Designing a nanobody against a Bacteroidota tautomerase family protein

The binder covers a mostly helical surface on a tautomerase family protein from Bacteroidota, where leucines and isoleucines lie among polar and charged side chains. All structures and outcomes here are computed, not measured.

Target sequence: MPILNLKISKELDNQEKGSIISSLTELTHTYLKKKKELMAITLTHIAQNNWFVNSESLETLKQHSFYLDIKVTDGTNSKDEKEAYIKAVFDLFESILDNIHTESYVYIEEVKADAYGYSGKTQEYRFIHSRLPRTN

Starting nanobody: QVQLVETGGGLVQPGGSLKLSCAASGSLSDFLRVGWYRQAPGKQRELVATMVETISRISEDSVKGRFTISRDNAKNTVYLQMNSLKPEDTAVYYCNAKPLRNTDIQYWGQGTQVTVSS

Modelled complex:
């Protein structure tokens, strides 16, 4: 169940938010093999004058940026999958943002299955429960 | 292999309009982004416009406010509406797409000539 937190310097209307959410959902499914209906995504706008790279604001640089933090269960993705995902997400935002800053980050946090969950159950509980043998 | 086929180019007088079309052999939903480039004689190919889902971006300052990119998913077609055309818009216009499943690859159409002259 991936958790995606996106910070972005471009102001987005509701239609643009929908397009970005749809695109992130497709990339996360395609490259990280996660189910589309089990993704939680949050968006935060951070104005260019509050976003600093190398001690200069994006407003001064006349650039835009994004920062994507995604949490996935540890051991569920290969190095190749993560590399391809990082590249594809950057290509997405390079297509959307004017003068994208090269220090726009994708951070993939691999979390132990017993360390996160939803609806009051750990991801470890959900994995084990789904695989318990039946006595027949 | 995806094929992109541009149509709608031609000769037009300054101040005129043209609408370019790019028909894709597959679904537009298979692309991360679609877009238009142009190349004038003796110049490097330059990005004109991109579209990601409903997000359009005009990349070339000289055409902002005059050109609009759009798409029709049912027809698998991308459009470039060009208004208030000027002689400096004379170029070969190319349709371009990046597939969602491999963003290192780009597909190109054959190009369509746009000539703005009296």

Numbering runs sequentially along each chain, not by an antibody scheme. The binder's CDR1 loop meets target Leu27, Asp91, Leu92 and Ser95. CDR2 reaches from target Gln15 and Ser19 across to Ile96 and Asp98, while CDR3 lies against target Tyr31, Lys87 and Asp91. Every substitution is made in the binder, on the current lead, which is initially the starting nanobody.

Problem: Do Leu32Tyr, Ile55Leu and Thr103Arg improve predicted binding?

Solution: No, they make it far worse. In the lead, Leu32 rests on target Leu27, Asp91 and Leu92; Ile55 on target Glu16, Ser19, Ile20 and Ile96; and Thr103 on target Ala88 and Asp91. The mutant has no reliable placement. Added bulk may crowd these sites, but no single substitution can be blamed.

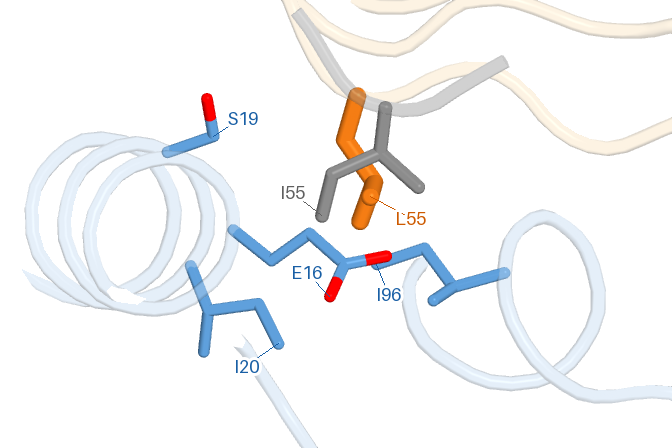
Ile55Leu beside target Glu16, Ser19, Ile20 and Ile96, with the old side chain gray, the new one orange and target residues blue. Here and below, any dashes link polar atoms that lie close in one sampled model; a bond that most other predictions lack is treated as absent in the text.

Problem: I need a binder at least as good as the current lead. Does the Lys98Arg, Leu100Pro, Thr103Ile mutant clear that bar?

Solution: No, it is predicted to fall far short, and its position is uncertain. The lead's Lys98 forms a salt bridge with target Asp91, and Thr103 hydrogen-bonds to it, which isoleucine's side chain cannot do. Leu100 makes a backbone hydrogen bond to target Tyr31 that proline could disturb.

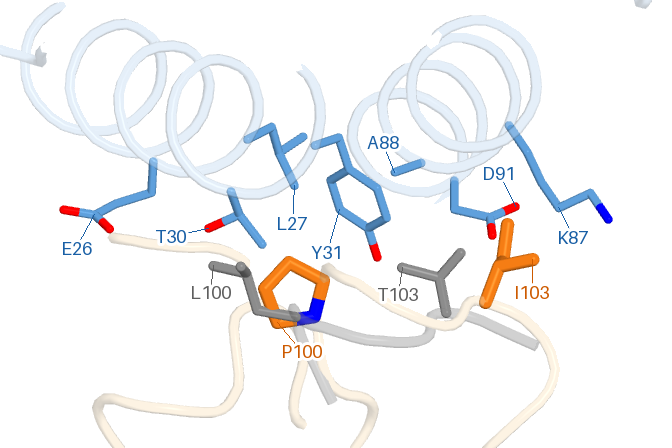
Leu100Pro and Thr103Ile laid onto the lead's pose, near target Leu27, Tyr31 and Asp91.

Problem: Would Glu53Gly, Thr54Val and Gln106Asn be expected to raise or lower binding?

Solution: Raise it, most likely, and this mutant becomes the lead. Gly53 gives up glutamate's hydrogen bond to target Ser22 and only grazes Ser19. Val54 loses threonine's side-chain bond to target Ser19, keeps the backbone one, and extends its packing from Gln15 to Glu16. Position 106 has no lasting contact either way, and binder Lys98 loses its salt bridge. Nonpolar packing may outweigh the lost polar bonds, though the substitutions are not separated.

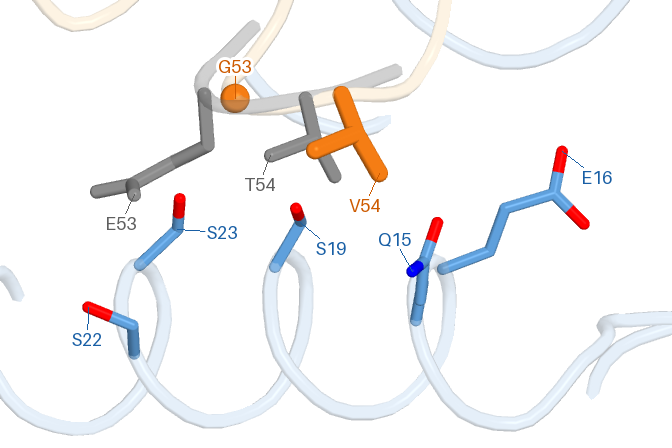
Thr54Val and Glu53Gly beside target Gln15, Glu16, Ser19 and Ser22.

Problem: Do Arg57Leu and Arg101Gln improve predicted binding?

Solution: Yes, and both are carried forward. Arg57, in CDR2, hydrogen-bonds to the backbone of target Glu94 and Ser95 and pairs with Asp98. Leu57 instead lies against target Ile96, Leu97 and Asp98, while binder framework Lys64 takes up the salt bridge. Gln101 keeps the backbone bond to target Tyr31, though binder Leu100 slips off Thr30. The pair may succeed by adding hydrophobic contact without leaving target Asp98 unpaired.

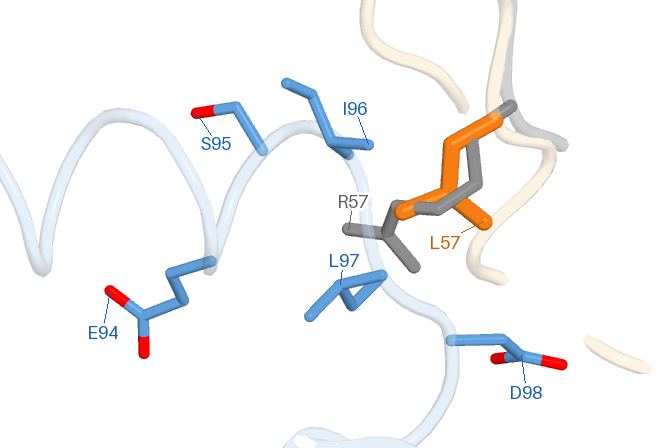
Arg57Leu beside target Ser95, Ile96, Leu97 and Asp98.

Problem: Does the Ile55Tyr, Leu57Pro, Asp104Leu mutant at least match the current lead?

Solution: No, its predicted binding is far weaker, with no dependable pose. Ile55 and Leu57 both touch target Ile96, where a large ring and a backbone-constraining proline may fit poorly. Leucine at 104 would relieve the like-charge approach to target Asp91 but forfeit a salt bridge with Lys87.

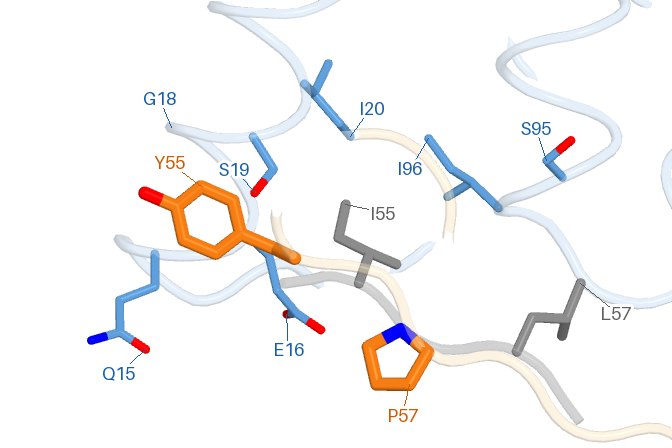
Ile55Tyr and Leu57Pro laid onto the lead's pose, near target Glu16, Ile20 and Ile96.

Problem: Would Pro99Ala be expected to raise or lower binding?

Solution: Raise it, most likely, so Ala99 joins the lead. Neither side chain at this CDR3 position steadily touches the target. Neighbouring Leu100 regains target Thr30 and leaves Leu27. Removing proline may let the loop settle differently, but the contacts alone do not explain the gain.

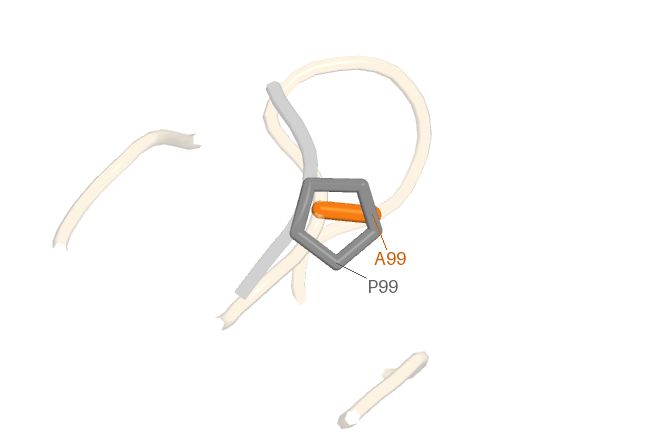
Pro99Ala, with no target residue near enough to be drawn.

Problem: Do Leu57Tyr and Asp104Asn improve predicted binding?

Solution: No, they make it much worse. Tyr57 keeps leucine's partners and adds a hydrogen bond to target Asp98. However, Asn104 reduces the salt bridge with target Lys87 to a hydrogen bond, and binder Thr50 stops packing against target Ser95. Either the lost charge or the ring's bulk could be responsible.

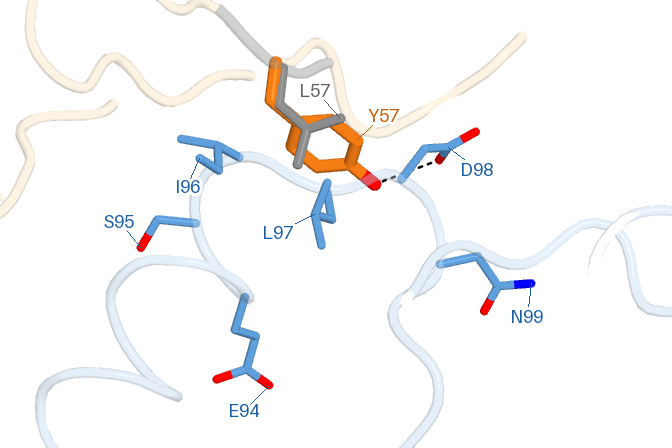
Leu57Tyr beside target Ile96, Leu97 and Asp98.

Problem: Is the Thr103Asn mutant at least as good as the current lead?

Solution: No, it is predicted to be far poorer, and cannot be placed with confidence. Thr103 packs against target Ala88 and Asp91, hydrogen-bonds to Asp91, and bonds to Tyr31 through its backbone. This lone substitution suggests that polarity is not enough: the site seems to suit threonine's compact pairing of hydroxyl and methyl groups.

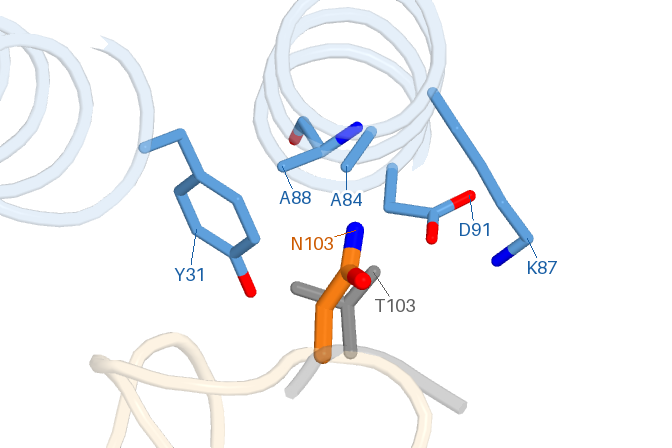
Thr103Asn laid onto the lead's pose, near target Tyr31, Ala88 and Asp91.

Problem: Would Leu100Glu and Thr103Ser be expected to raise or lower binding?

Solution: Lower it sharply, and no convincing pose emerges. Leu100 lies against target Glu26 and Thr30, so glutamate could bring like charges together. Serine keeps a hydroxyl at 103 but lacks the methyl that may help it pack. Either could contribute.

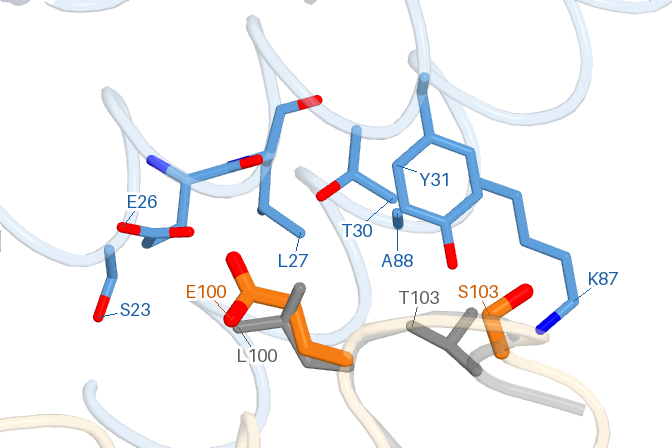
Thr103Ser and Leu100Glu laid onto the lead's pose, near target Glu26, Thr30 and Ala88.

Problem: Do Val52Phe, Ile55Glu and Thr103Asn improve predicted binding?

Solution: No, they worsen it greatly and leave the pose unresolved. Val52 sits on target Leu92 and Ile96, where phenylalanine may be too large. Glu55 would put charge beside target Ile20 and Glu16. Since Thr103Asn is already damaging alone, little can be concluded about the others.

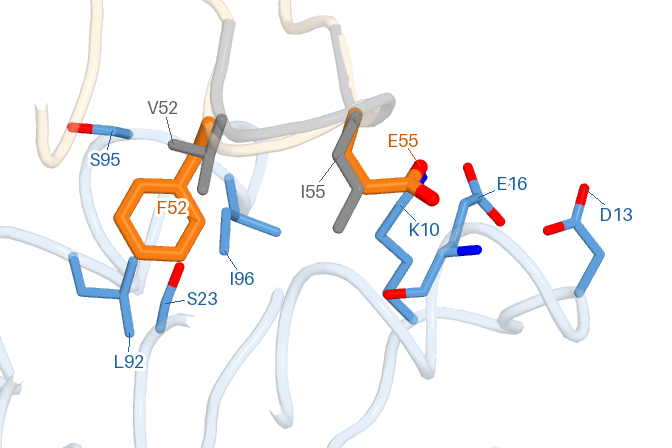
Ile55Glu and Val52Phe laid onto the lead's pose, near target Glu16, Leu92 and Ile96.

Problem: Does the Leu57Ile mutant at least equal the current lead?

Solution: No, it falls well short in the prediction. Ile57 still touches target Ile96 and Leu97 but loses Asp98, and binder Thr50 again loses its packing on target Ser95. The side chains are isomers, so shape is the likely cause: isoleucine branches nearer the backbone.

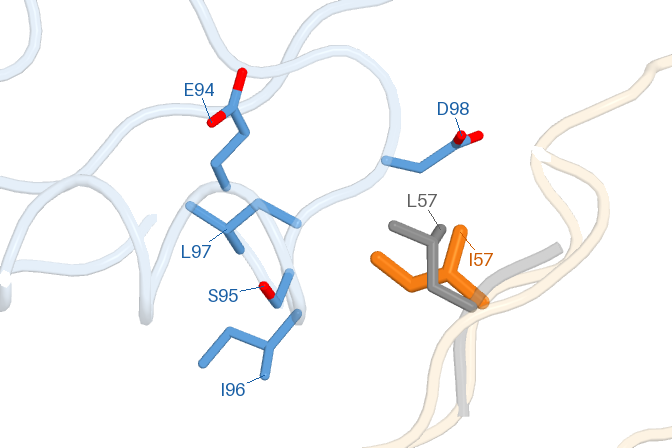
Leu57Ile beside target Ile96, Leu97 and Asp98.

Problem: Would Gly53Val, Thr103Gly and Asp104Asn be expected to raise or lower binding?

Solution: Lower it greatly, with no trustworthy placement. Valine adds bulk where Gly53 skims target Ser19. The other substitutions remove the side chain that bonds to target Asp91 and the charge that pairs with Lys87, plausibly loosening CDR3.

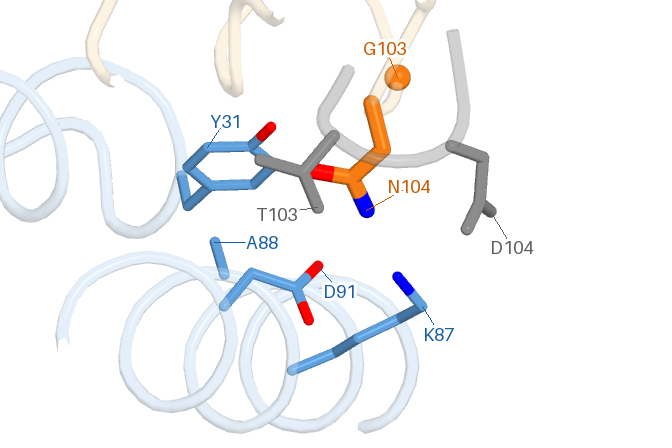
Thr103Gly and Asp104Asn laid onto the lead's pose, near target Lys87, Ala88 and Asp91.

Problem: Do Arg33Gln, Val54Ala and Ile55Asp improve predicted binding?

Solution: No, it becomes far worse, and the pose is undetermined. The lead's Arg33 rests on target Ser95, and Val54 on Gln15 and Glu16. Alanine offers less packing surface, while Asp55 would bring charge to hydrophobic target Ile20 and Ile96. Their separate effects are unknown.

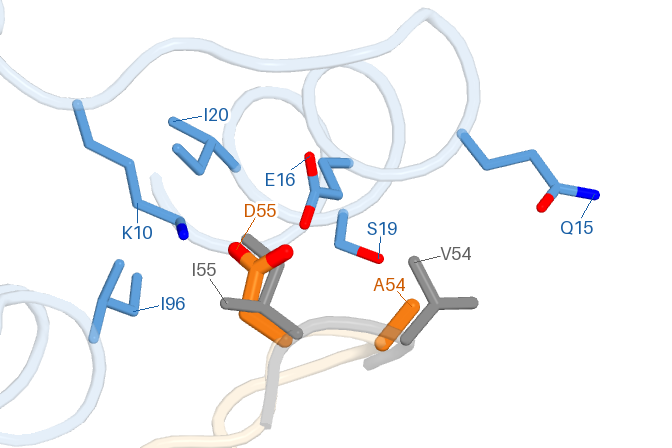
Ile55Asp and Val54Ala laid onto the lead's pose, near target Gln15, Glu16, Ile20 and Ile96.

Problem: Does the Leu32Ile, Arg33Pro, Thr103Asn mutant hold level with the current lead, or better?

Solution: No, it is predicted to trail far behind. Ile32 loses leucine's hold on target Leu27, Asp91 and Leu92. Pro33 only brushes target Ser95, and Asn103 hardly reaches Asp91. Binder Leu100 leaves target Thr30, and Gln101 and Asn102 lose their backbone bonds to Tyr31. Both CDR1 and CDR3 appear to loosen, though Thr103Asn may account for much of the drop.

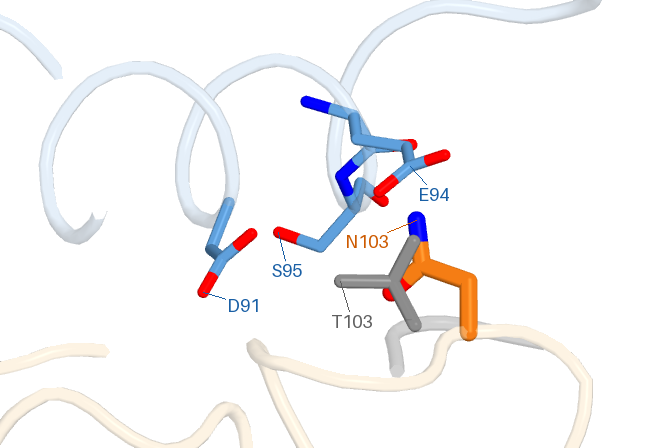
Thr103Asn near target Asp91, Glu94 and Ser95, with the lead laid onto the mutant's pose.

Problem: Would Thr50Leu, Leu57Val and Gln101Asp be expected to raise or lower binding?

Solution: Lower it steeply, leaving no credible pose. Leucine lacks the hydroxyl with which Thr50 can bond to the backbone of target Ser95. Valine at 57 branches early, like isoleucine, and is shorter still. Gln101 bonds to target Tyr31 through its backbone, so the effect of aspartate is unclear.

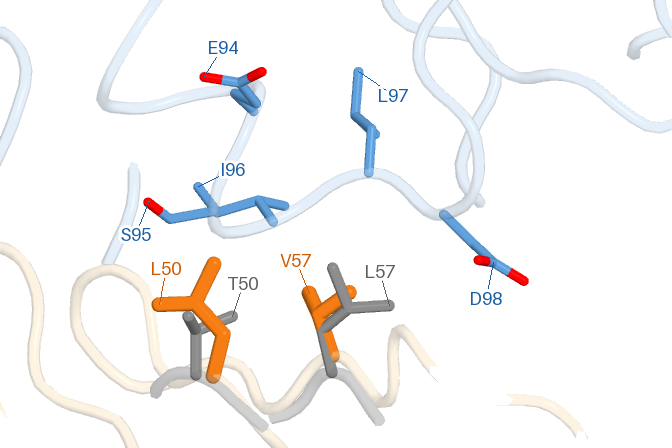
Leu57Val and Thr50Leu laid onto the lead's pose, near target Ser95, Ile96 and Asp98.

Problem: Do Val54Gly and Asn102Asp improve predicted binding?

Solution: No, they make it far worse. Gly54 loses valine's contacts with target Gln15, Glu16 and Ser19, and Asp102 loses the backbone bond to target Tyr31. Binder Thr103 also loses its bond to Tyr31, and Thr50 its packing on target Ser95. Backbone bonds evidently can depend on the side chains around them.

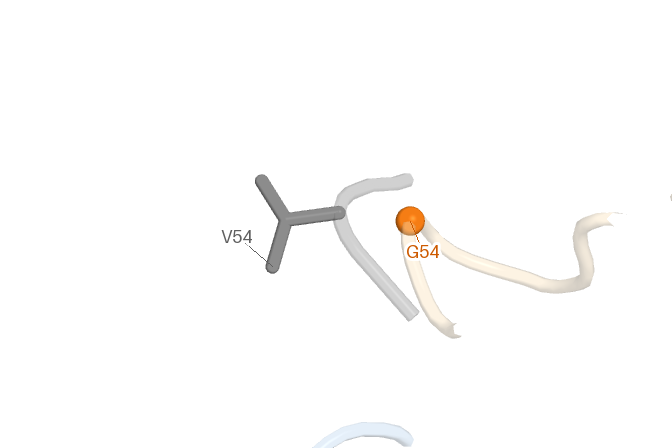
Val54Gly, with the lead laid onto the mutant's pose and no target residue near enough to be drawn.

The best design carries Glu53Gly, Thr54Val, Arg57Leu, Pro99Ala, Arg101Gln and Gln106Asn. It is predicted to bind far better than the starting nanobody, with a confidently modelled interface.

Final sequence: QVQLVETGGGLVQPGGSLKLSCAASGSLSDFLRVGWYRQAPGKQRELVATMVGVISLISEDSVKGRFTISRDNAKNTVYLQMNSLKPEDTAVYYCNAKALQNTDINYWGQGTQVTVSS

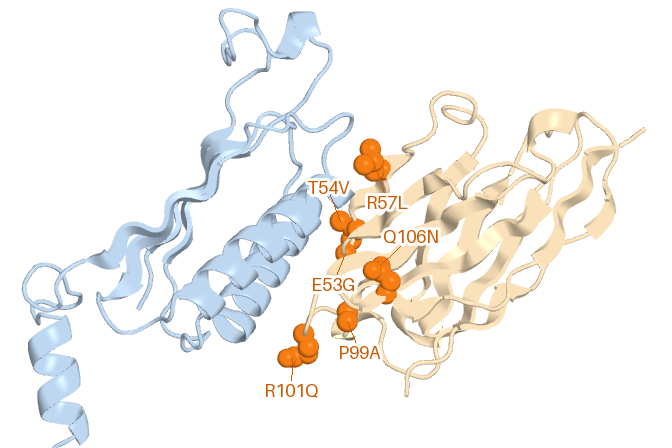
The final complex, with the target pale blue, the binder pale orange and side chains that differ from the start as orange spheres.

The predictions favor moderately sized aliphatic side chains over the target's hydrophobic patch: binder Leu32, Val52, Ile55 and Leu57 cover target Leu27, Leu92, Ile20, Ile96 and Leu97, with Val54 and Leu100 packing alongside. They also favor polar partners around it: binder Thr50 for target Ser95, Thr103 for Asp91, Asp104 for Lys87 and Lys64 for Asp98, plus a CDR3 backbone that bonds to target Tyr31.

Single substitutions give the firmest guidance: leucine over isoleucine at 57, threonine over asparagine at 103, and alanine over proline at 99. More tentatively, since these come in combinations, the predictions argue against aromatic rings or acidic residues at the packing positions, prolines at contact positions, and removing the side chain at 54 or the charge at 104.